# Redesigning a minibinder against a Synergistales L,D-transpeptidase

Target, an L,D-transpeptidase from Synergistales: MPEGVGASDLWIRIEKSAFRLDFCRGAEILASFPVALGSVTGDKEKRGDRRTPEGLFHVEQIQNASWWTHDFGDGQGPVEGAYGPWFIRLKTGWQGIGIHGTHDPGSIGTLVTEGCIRLLNDDIQWLRERTQVGMKVLIGP

Starting minibinder: SRQYSPFAEQISSEQEYIEFMKANFLSYLRRVLRRNPDNPELRAYLREALRSVEAGEFEDYQEFERKVDVIMPRIEELLAQ

All structures and effects on binding here were computed, not measured, and reflect how a structure prediction model judged each interface.

## The helical face

The first variant put glutamine in place of the binder's Arg35 and tryptophan in place of its Tyr61. The modelled interface deteriorated. Arg35, on helix 1, had formed a salt bridge with the target's Glu80, which neutral glutamine could not keep. On helix 3, Tyr61 had only grazed the target's Trp67, and tryptophan merely grazed target Gln61 and Gln63 instead.

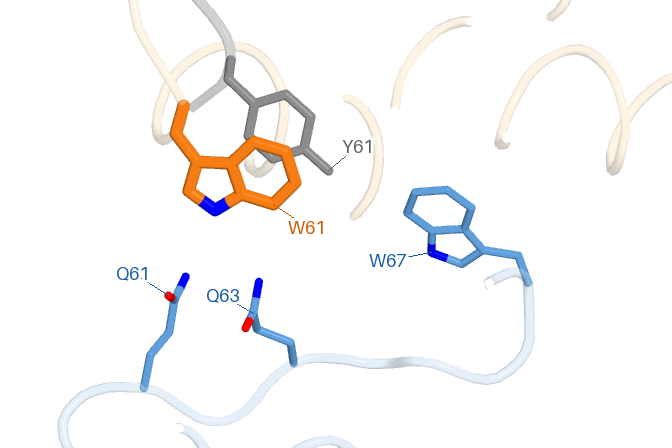
Tryptophan in place of Tyr61 near target Gln61, Gln63 and Trp67, with the old side chain gray, the new one orange and the target blue. Here and below, any dashes link polar atoms that lie close in one sampled model; only those that persist from model to model count as bonds in the text.

With valine in place of Asn24 and aspartate in place of Tyr28, both on helix 1, the modelled interface deteriorated sharply. No reliable pose emerged. Asn24 had been marginal, but Tyr28 had rested against target Trp67, and a short, charged aspartate would plausibly make a poor partner for that indole ring.

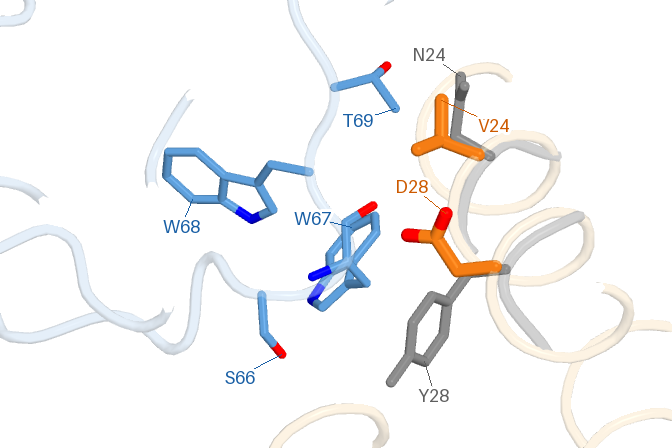
Valine and aspartate in place of Asn24 and Tyr28, laid onto the earlier pose near target Trp67 and Thr69.

Next came tyrosine in place of Arg31 and glutamine in place of Met72, and again the modelled interface deteriorated badly. The binder could not be placed with confidence. Arg31 had paired with target Glu80 and Met72 had leaned on target Trp67, so a charge and a nonpolar contact were disturbed together.

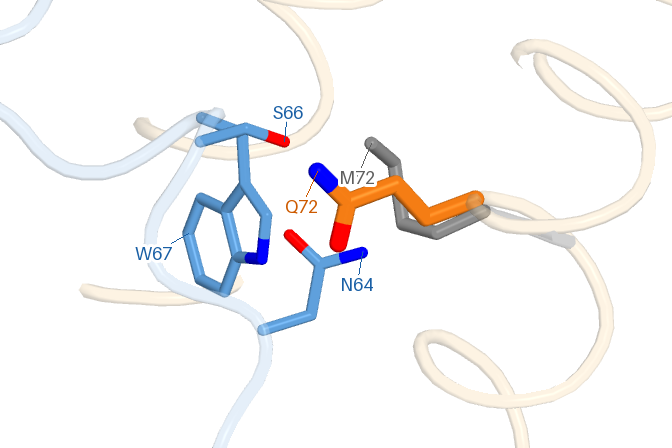
Glutamine in place of Met72, laid onto the earlier pose near target Asn64, Ser66 and Trp67.

On helix 3, leucine in place of Glu65 and tyrosine in place of Val68 made the modelled interface much worse, leaving its geometry uncertain. Leucine could not reproduce the hydrogen bonds from Glu65 to target Gln61 and Gln63, and tyrosine may have been too bulky where valine met target Trp67.

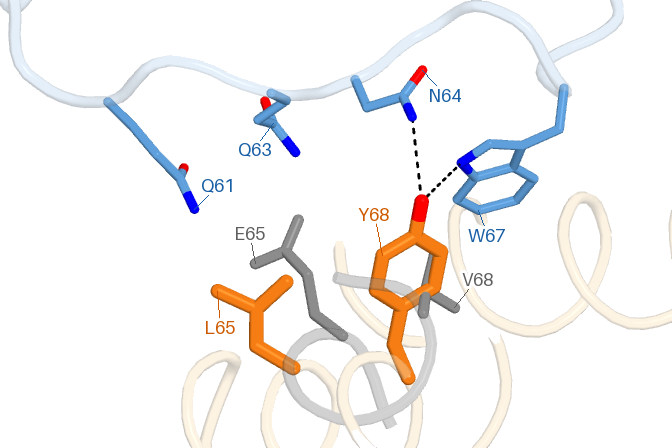
Leucine and tyrosine in place of Glu65 and Val68, near target Gln61, Gln63 and Trp67.

Glutamate in place of Asn24, together with glutamine in place of Met72, left the modelled interface about level. In a shifted pose, Glu24 lay against target Trp67, while Gln72 traded that ring for a hydrogen bond to target Ser66. Gains and losses elsewhere may have cancelled, and the starting sequence remained the working design.

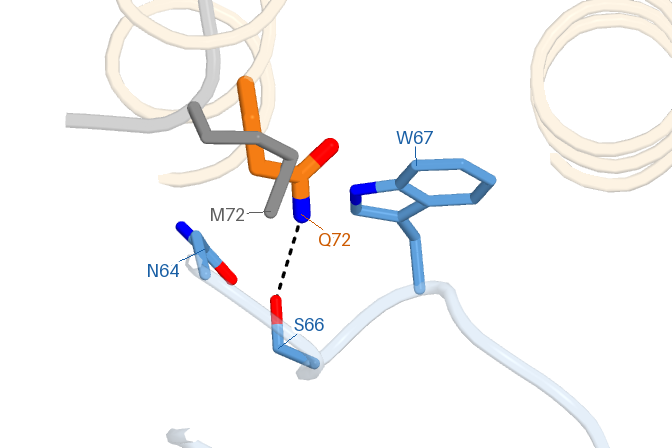
Glutamine in place of Met72, near target Asn64, Ser66 and Trp67.

The modelled interface deteriorated with tyrosine in place of Glu9 and leucine in place of Tyr28. Loop position 9 only brushed target Arg47 either way. Leucine still met target Trp67, but the binder moved, gaining loop contacts and losing the bond from Glu65 to target Gln61. An aromatic ring may suit position 28 better, though this pair could not establish that.

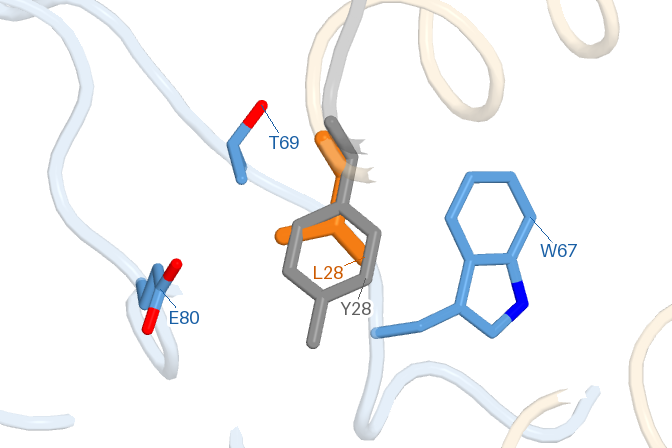
Leucine in place of Tyr28 near target Trp67, Thr69 and Glu80, with the old binder laid onto the new pose.

## The N-terminal loop and helix 1

Asparagine in place of Gln3 made little difference to the modelled interface. This loop residue gave up its contact with target Gln95 and made a backbone hydrogen bond to target His70, apparently an even exchange.

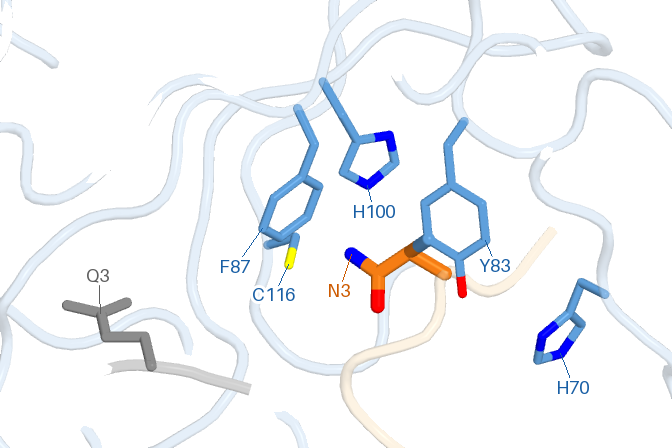
Asparagine in place of Gln3 near target His70, Tyr83 and Phe87, with the old binder laid onto the new pose.

With tyrosine in place of Phe25, the modelled interface held steady. The pose shifted and the binder's Pro6 reached target Tyr83, but either ring at position 25 sat against target Trp67, suggesting that the hydroxyl added little.

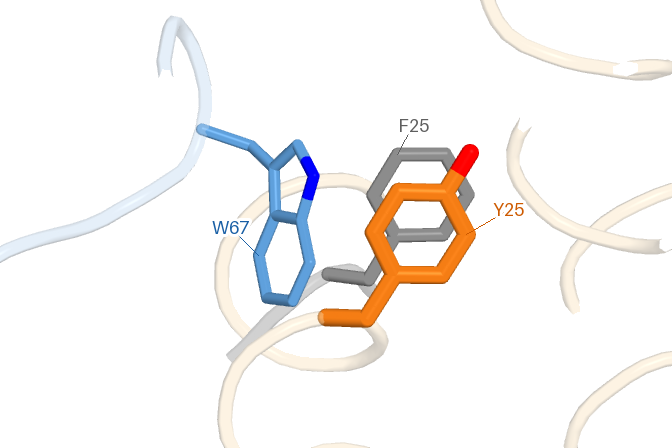
Tyrosine in place of Phe25, beside target Trp67.

A variant with proline in place of Arg2 and glycine in place of Ser5 improved the modelled interface and became the working design. Neither position held a steady target contact before or after, so contacts did not explain the gain. Proline restricts a backbone and glycine frees it, and together they may have helped the loop settle.

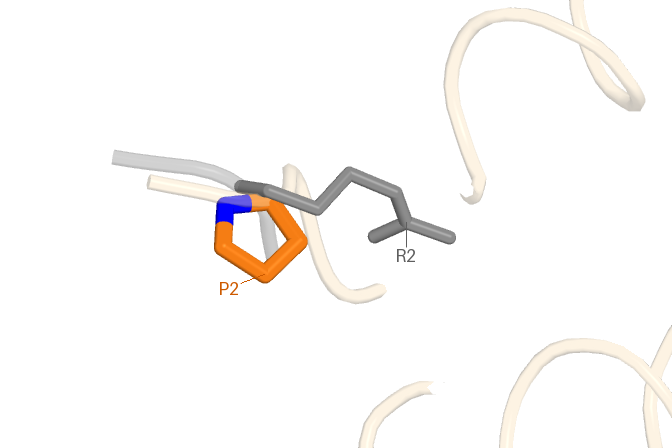
Proline in place of Arg2, with no target residue close enough to draw.

Glutamine in place of Arg35, now on its own, made the modelled interface deteriorate. The salt bridge to target Glu80 disappeared with nothing to replace it. Losing that charge pair could therefore have accounted for the first variant's decline too.

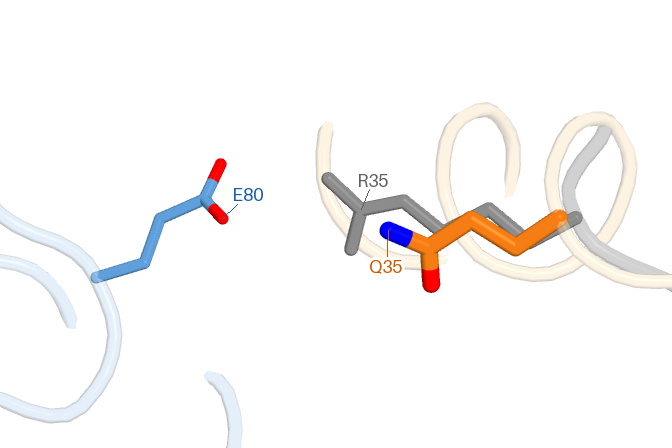
Glutamine in place of Arg35, near target Glu80.

The modelled interface was essentially unchanged by tryptophan in place of Tyr4. The tyrosine had only skimmed target Arg89, and the larger ring found no lasting partner.

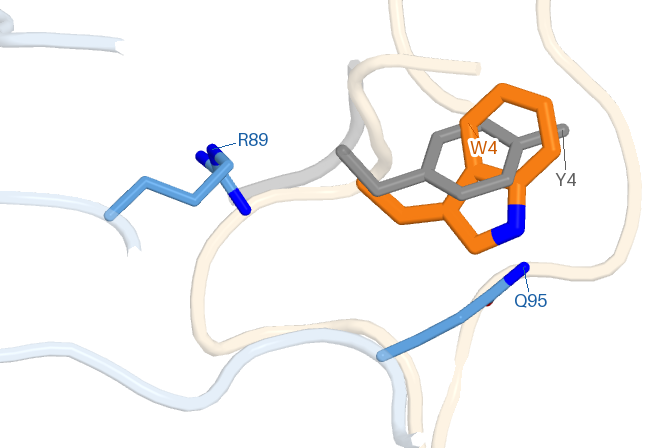
Tryptophan in place of Tyr4, near target Arg89 and Gln95.

When tyrosine in place of Arg31 was tested alone, the modelled interface deteriorated severely. Tyrosine still touched target Glu80 and hydrogen-bonded to it, but the salt bridge was gone, as were the neighbouring one from Arg35 and the bond from Glu76 to target Asn64. A neutral donor seemed no substitute for positive charge. This change may also have driven the earlier collapse alongside Gln72, which had been tolerated in other company.

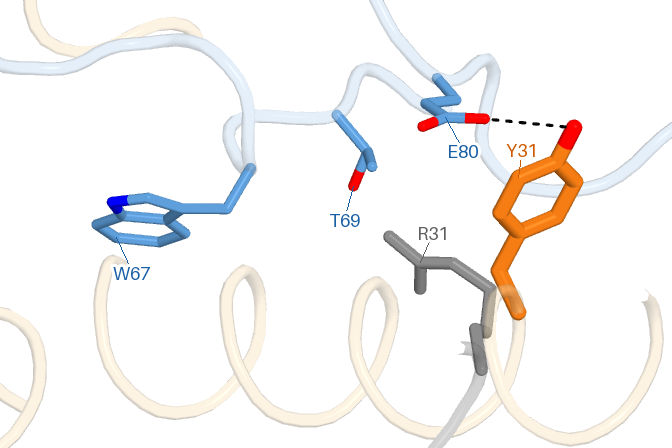
Tyrosine in place of Arg31, near target Trp67, Thr69 and Glu80.

Isoleucine in place of Met21 also worsened the modelled interface. Methionine had spanned the target's Trp67 and Trp68, whereas the shorter, branched isoleucine reached only Trp67. Reach probably mattered here as well as hydrophobicity.

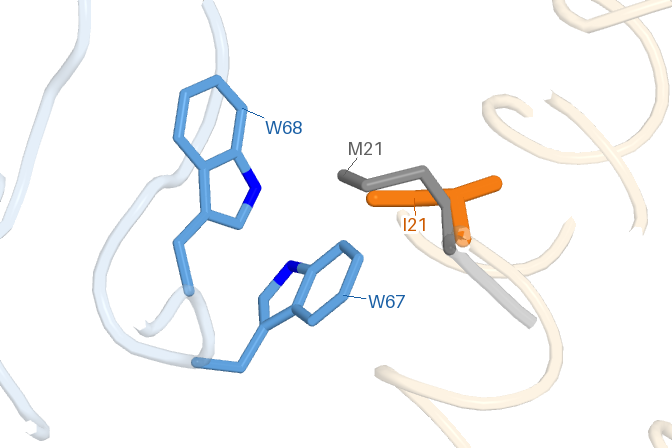
Isoleucine in place of Met21, beside target Trp67 and Trp68.

## Helix 3, helix 1 and the adjoining loop

With glycine in place of Gln10 and asparagine in place of Phe64, the modelled interface improved, and both changes joined the working design. Loop position 10 had no steady contact either way, and position 64 actually let go of target Trp67. Elsewhere on helix 3, Tyr61 took over from Glu65 in hydrogen-bonding to target Gln61, and Glu76 switched from target Asn64 to Ser66. Removing the ring may have let the helix reseat, but neither change was tested alone.

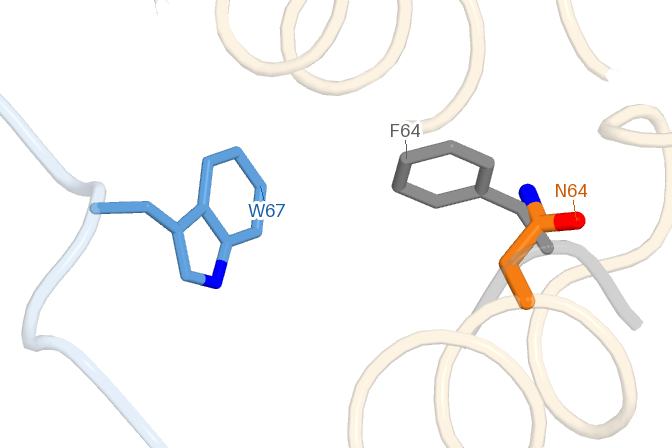
Asparagine in place of Phe64, near target Trp67.

Methionine in place of Asn24 improved the modelled interface further and was carried forward. Asparagine had by then been hydrogen-bonding to target Thr69; methionine gave that up to lie against target Trp67 and Trp68. A long, flexible, nonpolar chain likely covered those rings well, echoing Met21 one helical turn away.

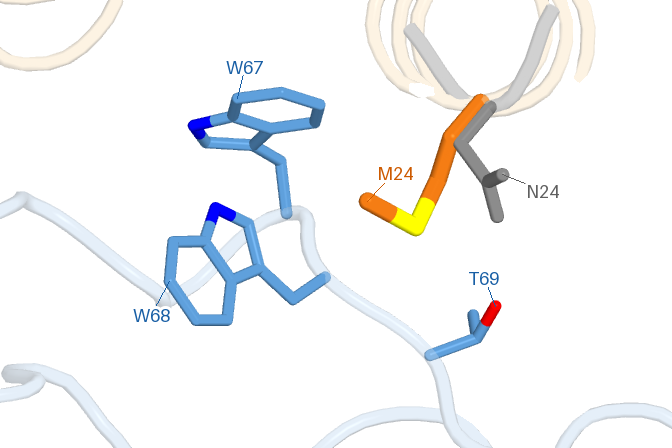
Methionine in place of Asn24, beside target Trp67, Trp68 and Thr69.

Tryptophan in place of Tyr17, combined with tyrosine in place of Phe25, brought a steep deterioration in the modelled interface. Position 17 lost its faint contact with target Gln63 and Arg89, while Tyr25 stayed on target Trp67. The pose shifted, breaking the backbone hydrogen bonds from Tyr4 and Gly5 to target Gln95 and Arg89 and parting Phe7 from target Tyr83. The bulky tryptophan was the likelier cause, since Tyr25 had been harmless in an earlier background.

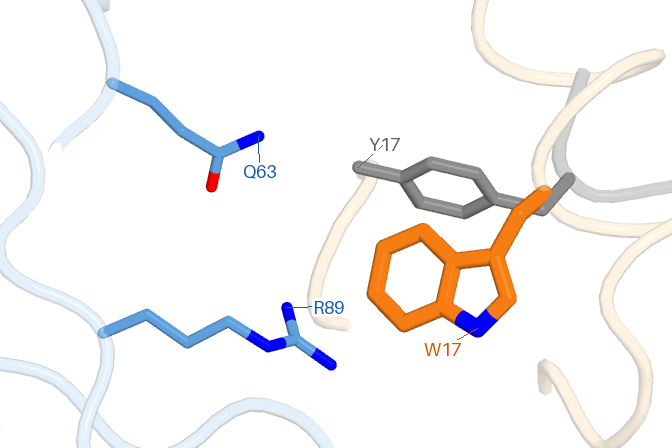
Tryptophan in place of Tyr17, near target Gln63 and Arg89.

Asparagine in place of Ser1 left the modelled interface much as it was and was not kept. The terminal serine had only just reached target Glu60, so there was little to lose when asparagine made no steady contact.

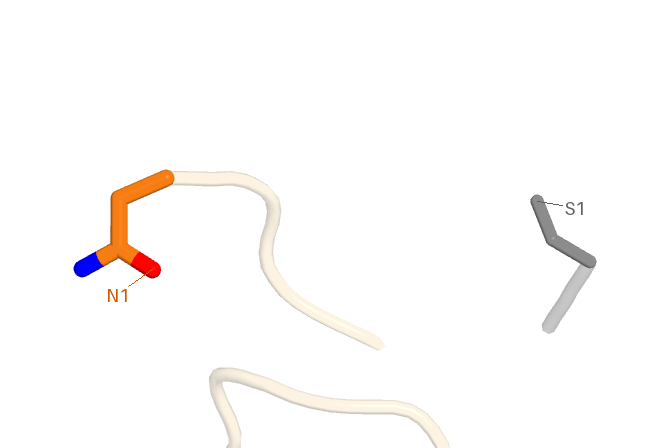
Asparagine in place of Ser1, with the old binder laid onto the new pose and no target residue close enough to draw.

## What the target wants from a binder

The best design carried Pro2, Gly5, Gly10, Met24 and Asn64. Its interface was confidently predicted and far better than the starting model's.

Final minibinder: SPQYGPFAEGISSEQEYIEFMKAMFLSYLRRVLRRNPDNPELRAYLREALRSVEAGEFEDYQENERKVDVIMPRIEELLAQ

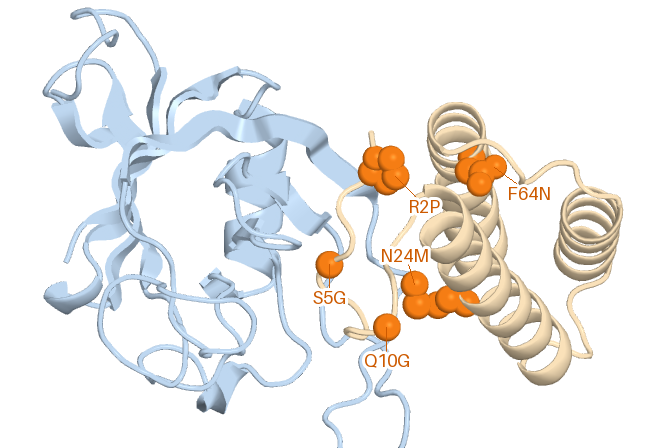
The final complex, with the target pale blue, the binder pale orange and the side chains that differ from the start as orange spheres.

The predictions favor a nonpolar cradle around the target's Trp67, built from the binder's Met21, Met24, Phe25, Tyr28, Val68 and Met72, with long side chains at 21 and 24 extending to target Trp68. They also favor positive charge at binder positions 31 and 35, facing target Glu80, and hydrogen-bonding residues such as Tyr61 and Glu65 opposite target Gln61 and Gln63. In the preferred N-terminal loop, Pro6 and Phe7 covered target Trp68 and Tyr83, while backbone bonds ran to target Tyr83, Arg89 and Gln95.

The clearest changes to avoid, by these predictions, are neutralizing either Arg31 or Arg35 and shortening Met21. Smaller residues at 28, extra bulk at 17 or 68 and a nonpolar residue at 65 also look risky, although each was tested only alongside another change.